Q: The target is a CENP-V/GFA domain-containing protein from Sordariales: MSSSAAQETPIWRTATCHCGRVSVAIPRKPEEINECRCSLCYAYGALWAYYPRNQVTVTTTTAGIINGSEDVSVDTGSRKYIRTDKDGTGNLSFNYCSHCGVMTHWWEEPRNTDPDRSMGVNMRIAGEDAIEGVAREVNYE

The starting antibody Fv, numbered sequentially along each chain, is: VH: QVQLQETGGGLVQPGASMKLSCKASGFDIKYYFIYWVRQRPGQGLEWVAWILPGKGVSDYNDKVKGRATITRDTSSNTAYLQMSSLTSEDTAVYYCARFVAVFDYWGQGTTVTVSS VL: DIVLTQTPLTLPVSPGQRATISCRASQSLLNGGNSLLQWYQQKPGQPPKLLVYWASNLASGVPARFSGSGSGTDFTLTIHPVEPEDFATYFCQQGAQTPATFGGGTKLEIK

The two are predicted to dock like this:
């Protein structure tokens, strides 16, 4: 009888950008996803799941370069786009692979904030079955 | 439930090639890093190669770069490690392991012995 | 690559006593609020088994006599009290930077 023992590790699945340089370790299948339709998220087609920031591990690597050719000798693999709120100050970064352009996650850009604040993971990079059967909320703002 | 099974070990001559297989069950390898990690007699654990099977992205330890190839067949849920120009330094137990920030599942290992 | 240095290489202890194993990283393993350092137990002829993840969290099914501590670059695995089944080799491993790397191992031996 396979009683589903408690999760052996805190990580359910690794979601990666297309080239593998940015990896996001996700703690569990989401119970709900947000299809945000603001101009940025709609243009990317992003589907967000939210987790406490301290439960998600984001790592970058240059090890995904199979051909050995590269033009990113100074880059760690990830860049950010900071959204400006209506006060003209940005406090969210939308992070994407510097090589393949895939949007992986967003989080607050805290000036002195607690690392356990919530963040978003783009579930489109976690495999189709990661969002299969998951309730989806469409959000225009 | 989650299982990894290595095959393909055995006795090989110096200069020969080998191909190891890692058959996975209970999960889809395309969503996880798969590492080959080896352990030489009386020594510690050393990563050899890793692959992200869904993307086809891989990398190698410098000690095997140029003579090792890690591949996968996602339809059979299997990863492979092929190495050529084997020497006695390659004698080890070879493990495949699933990596998601930690190595949470390991195979039983397959032993490669390069006799001199 | 991040180098992990374990001490001691061999640790003789008697059952019932405390065993303390150290792992030092060549650079910080902090990632957000977590140090990405794991501990594994390996018995002869078996693959490694995960004991502790992210410095201080026990994996499912691991007895409470195991504990991990430390942050940044200096980490400790403690076993108290040591039981007969705990005599094995212990490895630390970092997940903070690809590729994942391992410490050299500490063999816990009966005294």
């Amino acid at each position: 009888m396979s009683s589903s023992a408690a999760q052996e590790t805190p990580i359910w699945r690794t979601a990666t950008c297309h080239c593998g340089r940015v990896s996001v370790a996700i703690p569990r299948k989401p119970e709900e996803i947000n299809e945000c339709r603001c101009s940025l998220c709609y243009a990317y087609g992003a589907l967000w799941a939210y987790y406490p920031r301290n439960q998600v591990t984001v790592t970058t690597t240059t090890a995904g370069i199979i051909n050995g050719s590269e033009d990113v000798s100074v880059d760690t693999g990830s860049r950010k786009y900071i959204r400006t709120d209506k006060d003209g100050t940005g406090n969210l970064s939308f992070n994407y692979c510097s090589h393949c352009g895939v949007m992986t996650h967003w989080w607050e850009e805290p000036r002195n904030t607690d690392p356990d604040r919530s963040m978003g993971v783009n579930m489109r990079i976690a495999g189709e079955d990661a969002i299969e059967g998951v309730a989806r909320e469409v959000n225009y703002e | 439930q989650v299982q990894l099974q290595e095959t393909g070990g055995g006795l090989v001559q110096p200069g020969a090639s080998m191909k190891l297989s890692c058959k996975a069950s209970g999960f889809d390898i395309k969503y996880y890093f798969i590492y080959w990690v080896r352990q030489r007699p009386g020594q510690g654990l050393e990563w050899v190669a890793w692959i992200l099977p869904g993307k086809g992205v891989s990398d190698y330890n410098d000690k095997v770069k140029g003579r090792a190839t890690i591949t996968r067949d996602t339809s059979s849920n299997t990863a492979y490690l092929q190495m050529s120009s084997l020497t006695s330094e390659d004698t080890a137990v070879y493990y495949c392991a699933r990596f998601v920030a930690v190595f949470d599942y390991w195979g039983q290992g397959t032993t490669v012995t390069v006799s001199s | 690559d991040i180098v992990l240095t374990q001490t001691p290489l061999t640790l003789p202890v008697s059952p019932g006593q405390r065993a303390t194993i150290s792992c030092r990283a060549s650079q910080s393993l902090l990632n957000g609020g977590n140090s990405l350092l794991q501990w594994y137990q390996q018995k002869p002829g078996q693959p490694p088994k995960l004991l502790v993840y992210w410095a201080s969290n026990l994996a499912s099914g691991v007895p409470a006599r195991f504990s991990g501590s430390g942050s940044g670059t200096d980490f400790t695995l403690t076993i108290h009290p040591v039981e007969p089944e705990d005599f094995a080799t212990y490895f630390c491993q970092q997940g903070a930077q690809t590729p994942a790397t391992f410490g050299g191992g500490t063999k816990l031996e009966i005294k």

A: Every structure and binding outcome here comes from computation, and none from measurement.

Q: The first round changes light-chain Tyr53 to Phe and Ser60 to Gly. Framework residue Tyr53 rests against target Pro10, and Ser60 against Ala6. What happens?

A: Predicted affinity is about the same, so the baseline stays. Phe53 keeps Pro10 and adds Glu8, while Gly60 only grazes Ala6 and Gln7. The tyrosine hydroxyl seems dispensable.

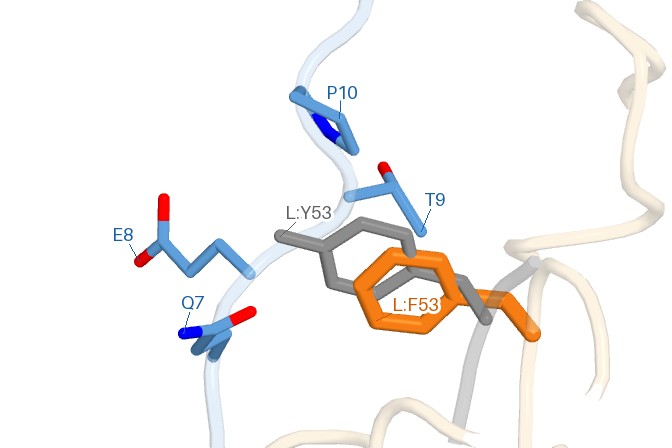
Light-chain Tyr53 to Phe near target Glu8 and Pro10, with the old side chain gray, the new one orange and target residues blue. The close-ups each come from a single predicted structure, whose polar contacts are dashed; the text follows the consensus of the predictions, so the two can differ.

Q: What about light-chain Tyr53 to Asn, replacing the ring against Pro10?

A: The design ranks far worse and has no reliable modelled placement. Aromatic rings stack well on proline, and a small amide probably cannot substitute.

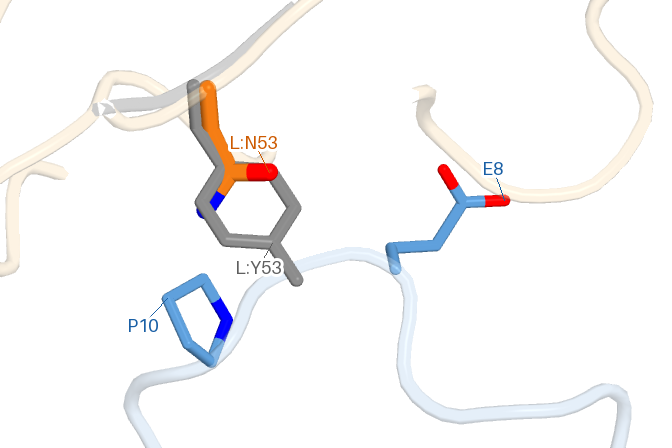
Light-chain Tyr53 to Asn, overlaid on the earlier pose, near target Glu8 and Pro10.

Q: Next come heavy-chain Tyr31 to Asp and Gly56 to Asn. Tyr31, in CDR-H1, contacts target Arg13 and Gly127 and hydrogen-bonds to Asp129; Gly56 has no lasting contact.

A: Predicted binding is far weaker, and the complex is too uncertain to read. Asp31 could repel Asp129, though losing glycine's flexibility might also matter.

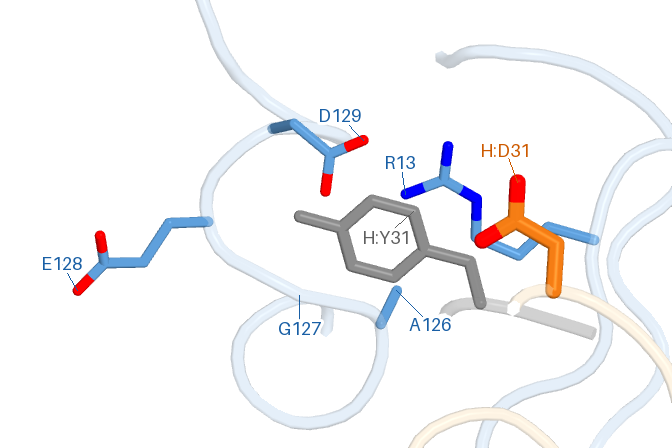
Heavy-chain Tyr31 to Asp near target Arg13, Gly127 and Asp129.

Q: And heavy-chain Asp59 to Thr, where the CDR-H2 aspartate touches target Ala63?

A: The ranking hardly moves, and the mutation is left behind. Thr59 loses that contact, while heavy-chain Tyr32 gains one with Trp12, and light-chain Gln97 and Thr98 reach Thr62. These changes may offset each other.

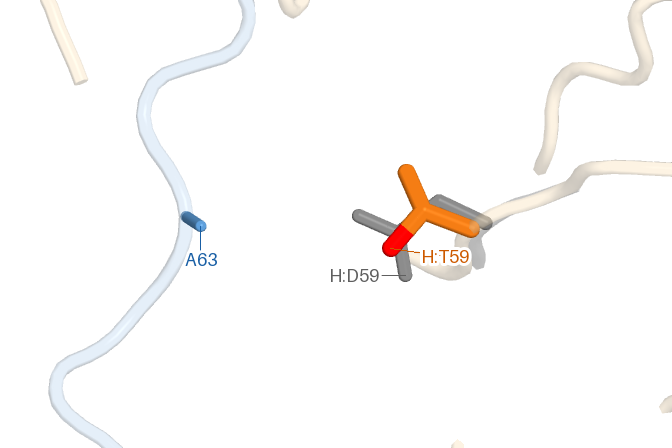
Heavy-chain Asp59 to Thr near target Ala63.

Q: Now light-chain Ser60 to Arg and Ala96 to Val. Ser60 lies against target Ala6, and Ala96 brushes Thr59.

A: Predicted affinity is essentially unchanged, so neither is kept. Arg60 forms a salt bridge with Glu8, and Val96 still only brushes Thr59. An exposed charge pair may gain little over contact with water.

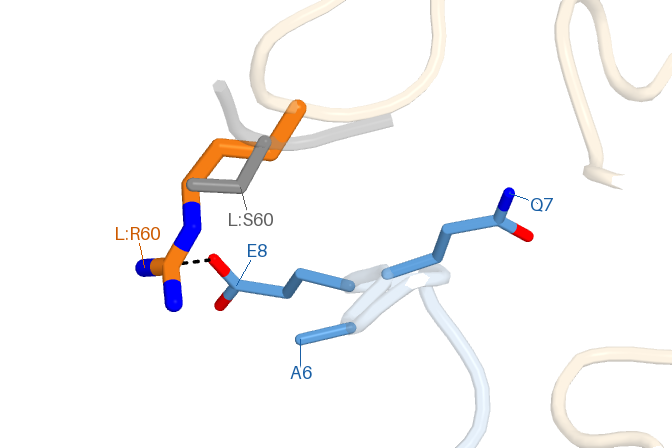
Light-chain Ser60 to Arg near target Ala6, Gln7 and Glu8.

Q: What of heavy-chain Lys55 to Arg with light-chain Gly32 to Leu? Lys55, in CDR-H2, lies along target Thr16 and His18; Gly32, in CDR-L1, makes no consistent contact.

A: Predicted binding is stronger, and this becomes the baseline. Arg55 hydrogen-bonds to the backbone of Thr16, Cys17 and Ile125 while still touching His18. Leu32 nestles against Val56, Thr57 and Trp107. The antibody repositions, with light-chain Asn31 reaching Thr57 and heavy-chain Tyr31 losing its Asp129 hydrogen bond. Arginine's branched hydrogen-bond donors and leucine's nonpolar surface could each help, but their shares cannot be separated.

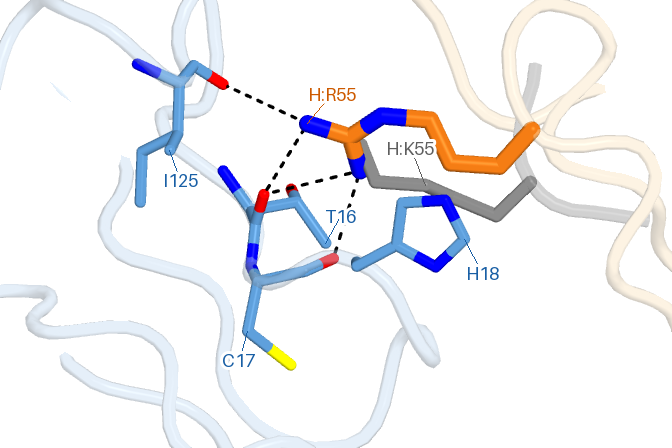
Heavy-chain Lys55 to Arg near target Thr16, Cys17, His18 and Ile125.

Q: Then heavy-chain Arg55 to Gly and light-chain Ala96 to Leu? Arg55 holds those backbone bonds, and Ala96 skims target Thr59 and Thr60.

A: This pair ranks far worse. Gly55 loses the target, and heavy-chain Val102 leaves Thr9, although Leu96 makes a backbone-to-backbone hydrogen bond with Thr60. Removing arginine's network is the likeliest cause, though it is not isolated.

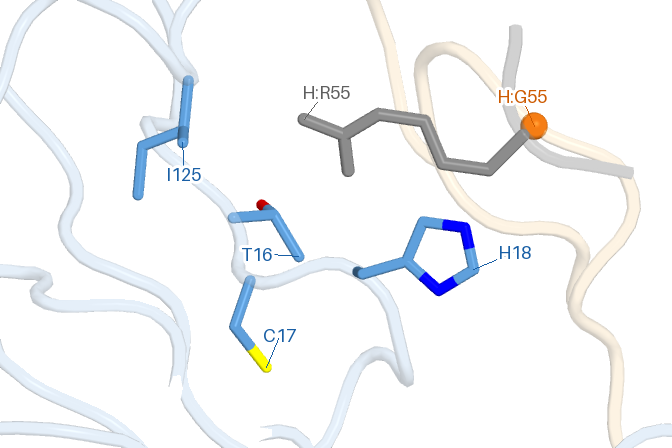
Heavy-chain Arg55 to Gly near target Thr16, Cys17, His18 and Ile125.

Q: Heavy-chain Ala101, in CDR-H3, lightly touches target Ile11, Ala25 and Thr57. What does Ala101 to Gly do?

A: Predicted affinity is higher, and Gly101 joins the baseline. It makes no regular contact itself, but neighbouring Val102 moves from Thr9 to Ile11. Dropping the methyl group may let the loop settle into a better hydrophobic fit.

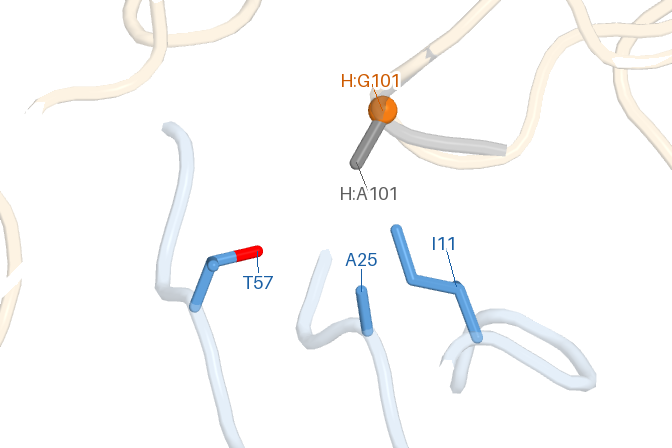
Heavy-chain Ala101 to Gly near target Ile11, Ala25 and Thr57.

Q: How about heavy-chain Tyr31 to His, where the ring covers target Arg13, Gly127 and Asp129?

A: It ranks about level, so tyrosine stays. His31 retains Arg13 and Gly127 and hydrogen-bonds to Asp129, suggesting that either polar ring serves.

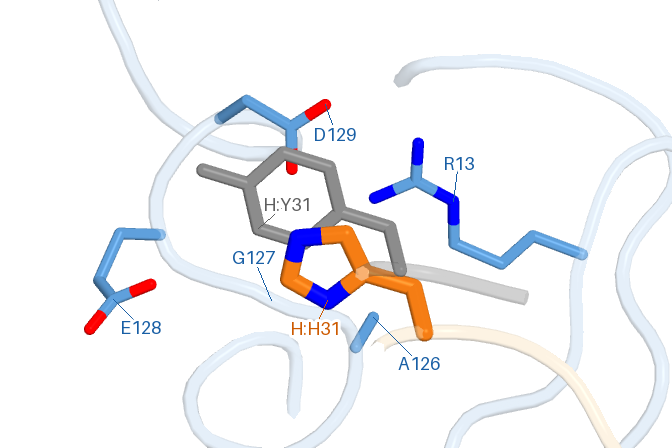
Heavy-chain Tyr31 to His near target Arg13, Gly127 and Asp129.

Q: And light-chain Leu32 to Trp, at the patch of target Val56, Thr57 and Trp107?

A: Predicted binding is weaker. Trp32 keeps Trp107 but trades Val56 and Thr57 for Arg53. The indole is probably too bulky to sit where leucine does.

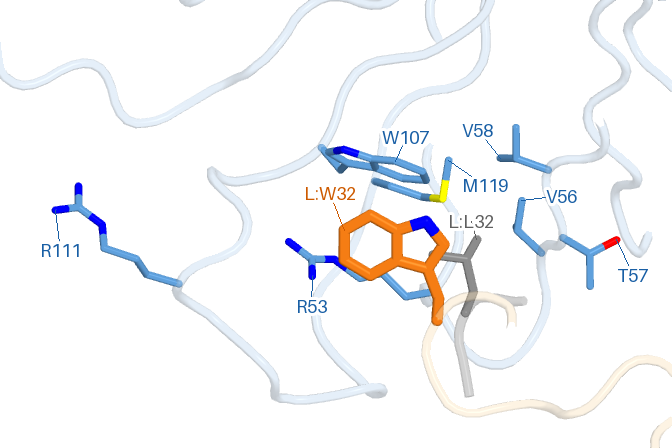
Light-chain Leu32 to Trp near target Arg53, Val56, Thr57 and Trp107.

Q: Next is heavy-chain Tyr32 to Lys. The tyrosine hydrogen-bonds to the target's Trp12 backbone and leans on Arg13.

A: Predicted affinity is far lower. Lys32 preserves the hydrogen bond but loses Arg13; heavy-chain Val102 also leaves Ile11, and light-chain Trp54 leaves Gln55. The ring's packing seems important, and a positive charge beside Arg13 may add a penalty.

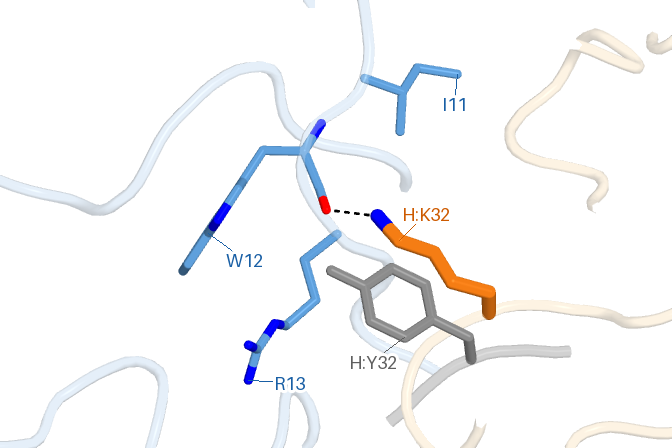
Heavy-chain Tyr32 to Lys near target Ile11, Trp12 and Arg13.

Q: What about heavy-chain Tyr32 to Leu, at that same Trp12 and Arg13 site, with light-chain Ser60 to Tyr? Ser60 now touches target Glu8.

A: The result ranks far worse. Leu32 only grazes Arg13 and cannot make the side-chain hydrogen bond, while Tyr60 meets Ala5. The antibody moves: heavy-chain Tyr31 exchanges Asp129 for a backbone bond to Thr14, and Phe33 loses Thr16. This fits a need for tyrosine at 32, although Tyr60 may contribute.

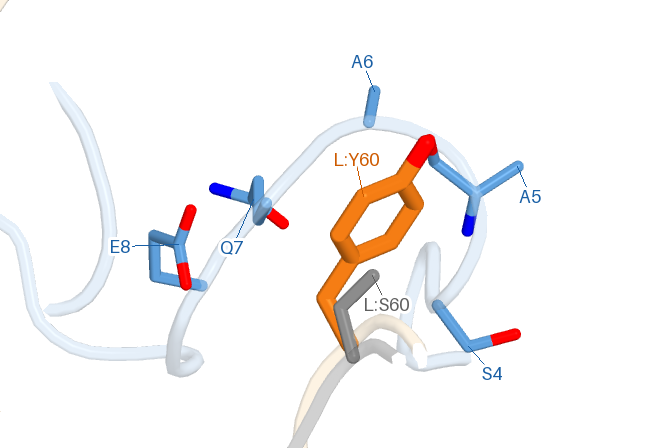
Light-chain Ser60 to Tyr near target Ala5, Ala6 and Glu8.

Q: Light-chain Leu36 sits against target Thr57. How does Leu36 to Tyr fare?

A: Predicted affinity is lower. Tyr36 keeps Thr57, and new contacts appear, including a hydrogen bond from light-chain Trp54 to Thr57. However, light-chain Asn31 loses Thr57, Leu32 loses Val56, and Asn34 loses its bond to the Asn54 backbone. The larger ring may displace CDR-L1.

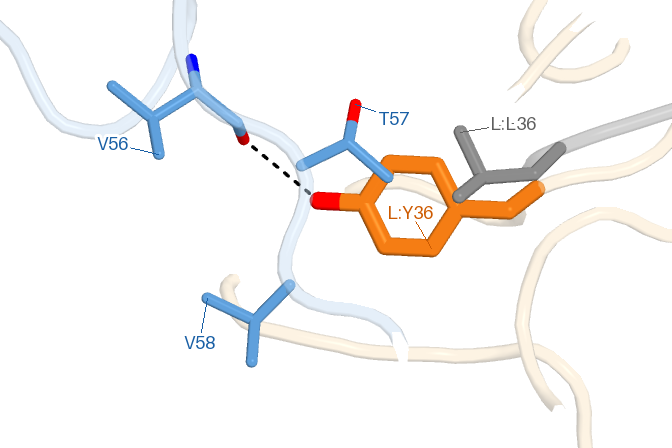
Light-chain Leu36 to Tyr near target Val56, Thr57 and Val58.

Q: Now heavy-chain Phe33 to Leu and Phe103 to Met. Phe33 contacts target Thr16, while Phe103 has no persistent target contact.

A: The design ranks worse. Leu33 just skims Ser23, and Met103 stays off the target. Leucine may lack the reach for Thr16, or Met103 may alter the support for CDR-H3.

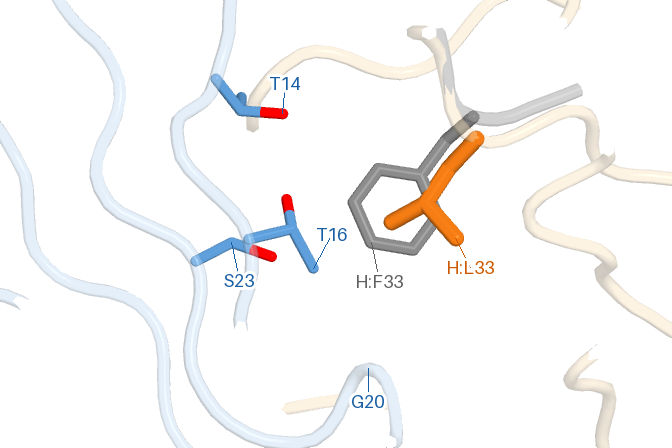
Heavy-chain Phe33 to Leu near target Thr14, Thr16 and Ser23.

Q: And heavy-chain Phe33 to Gly with light-chain Asn31 to Ala? Phe33 meets target Thr16; Asn31 touches Thr57 and Val58 and hydrogen-bonds to the Val58 backbone.

A: Predicted binding is far weaker. Neither replacement holds the target, and the antibody slides. Heavy-chain Arg55 swaps its Thr16 and Cys17 backbone bonds for His18, and light-chain Leu32 loses Val56. Each chain probably loses an anchor.

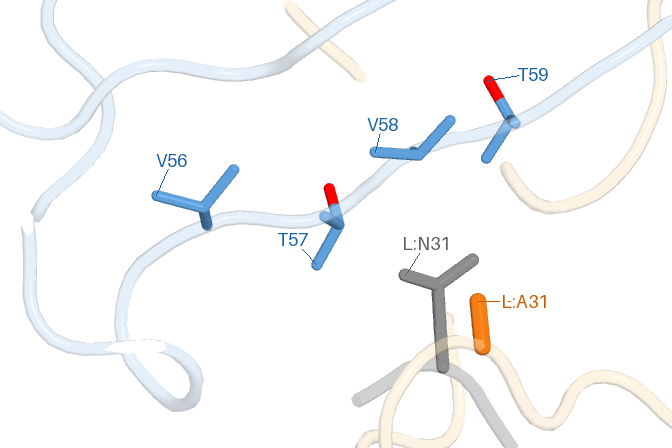
Light-chain Asn31 to Ala near target Thr57 and Val58.

Q: What of heavy-chain Tyr31 to Leu with light-chain Tyr53 to Asn? The former tyrosine covers target Arg13, Gly127 and Asp129, the latter Thr9 and Pro10.

A: Predicted affinity is lower. Leu31 touches its patch only lightly, Asn53 keeps just Pro10, and heavy-chain Val102 loses Ile11. Both sites plausibly prefer rings, but the contacts do not explain why this drop is milder than with Asn53 alone on the starting design.

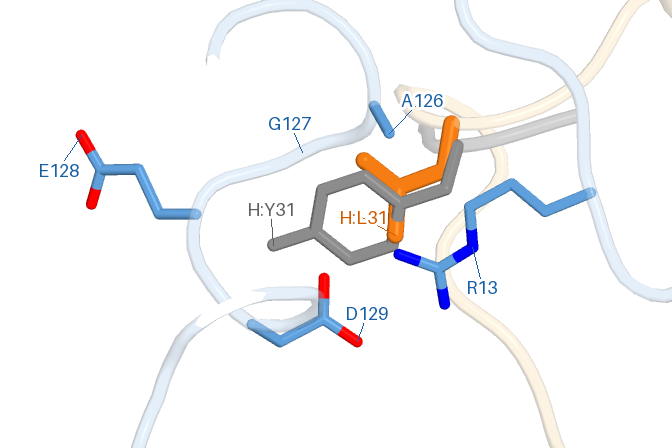
Heavy-chain Tyr31 to Leu near target Arg13, Gly127 and Asp129.

Q: And heavy-chain Leu52 to Gln with light-chain Tyr53 to Asp? Leu52 rests on target Thr16, and Tyr53 on Thr9 and Pro10.

A: It ranks far worse, with no dependable binding arrangement. Both mutations replace packing surface with polar groups, and Asp53 might also repel Glu8, so either could be responsible.

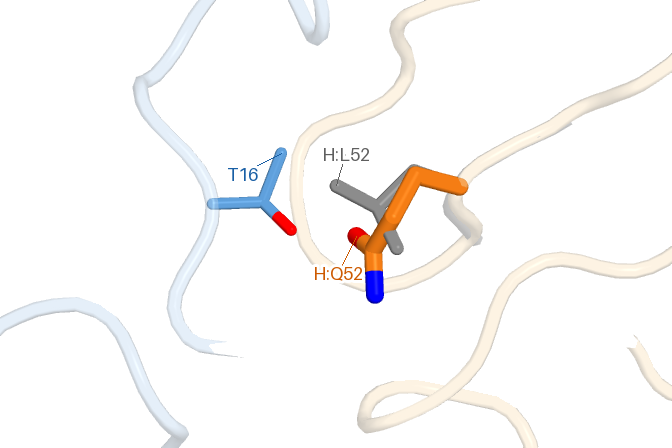
Heavy-chain Leu52 to Gln, overlaid on the earlier pose, near target Thr16.

Q: Which design comes out best?

A: The one carrying heavy-chain Lys55 to Arg and Ala101 to Gly, plus light-chain Gly32 to Leu. It ranks far better than the start, with moderate confidence in its predicted interface.

Its sequence is: VH: QVQLQETGGGLVQPGASMKLSCKASGFDIKYYFIYWVRQRPGQGLEWVAWILPGRGVSDYNDKVKGRATITRDTSSNTAYLQMSSLTSEDTAVYYCARFVGVFDYWGQGTTVTVSS VL: DIVLTQTPLTLPVSPGQRATISCRASQSLLNLGNSLLQWYQQKPGQPPKLLVYWASNLASGVPARFSGSGSGTDFTLTIHPVEPEDFATYFCQQGAQTPATFGGGTKLEIK

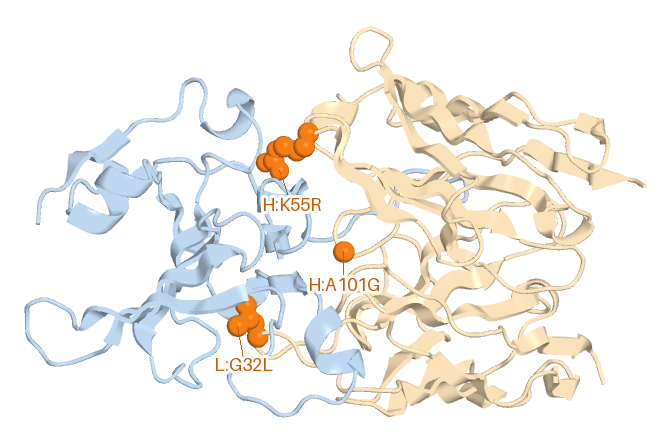
The final complex, with the target pale blue, the binder pale orange and the changed side chains as orange spheres.

Q: What does this target want from a binder?

A: On the heavy chain, the predictions favor a polar ring at 31, tyrosine at 32 against target Trp12 and Arg13, and glycine at 101 with Val102 on Ile11. Arg55 bonding to the target backbone, with Phe33 and Leu52 on Thr16, also looks favorable, though these were only changed in pairs.

On the light chain, they favor an aromatic ring at 53 over Pro10, leucines at 32 and 36 around Thr57, and probably Asn31 bonding to the Val58 backbone. They disfavor enlarging those leucines, replacing the contact rings with small, aliphatic or charged side chains, and possibly placing acids near Asp129 or Glu8. An added salt bridge or hydrogen bond need not improve predicted binding, especially when existing packing is lost.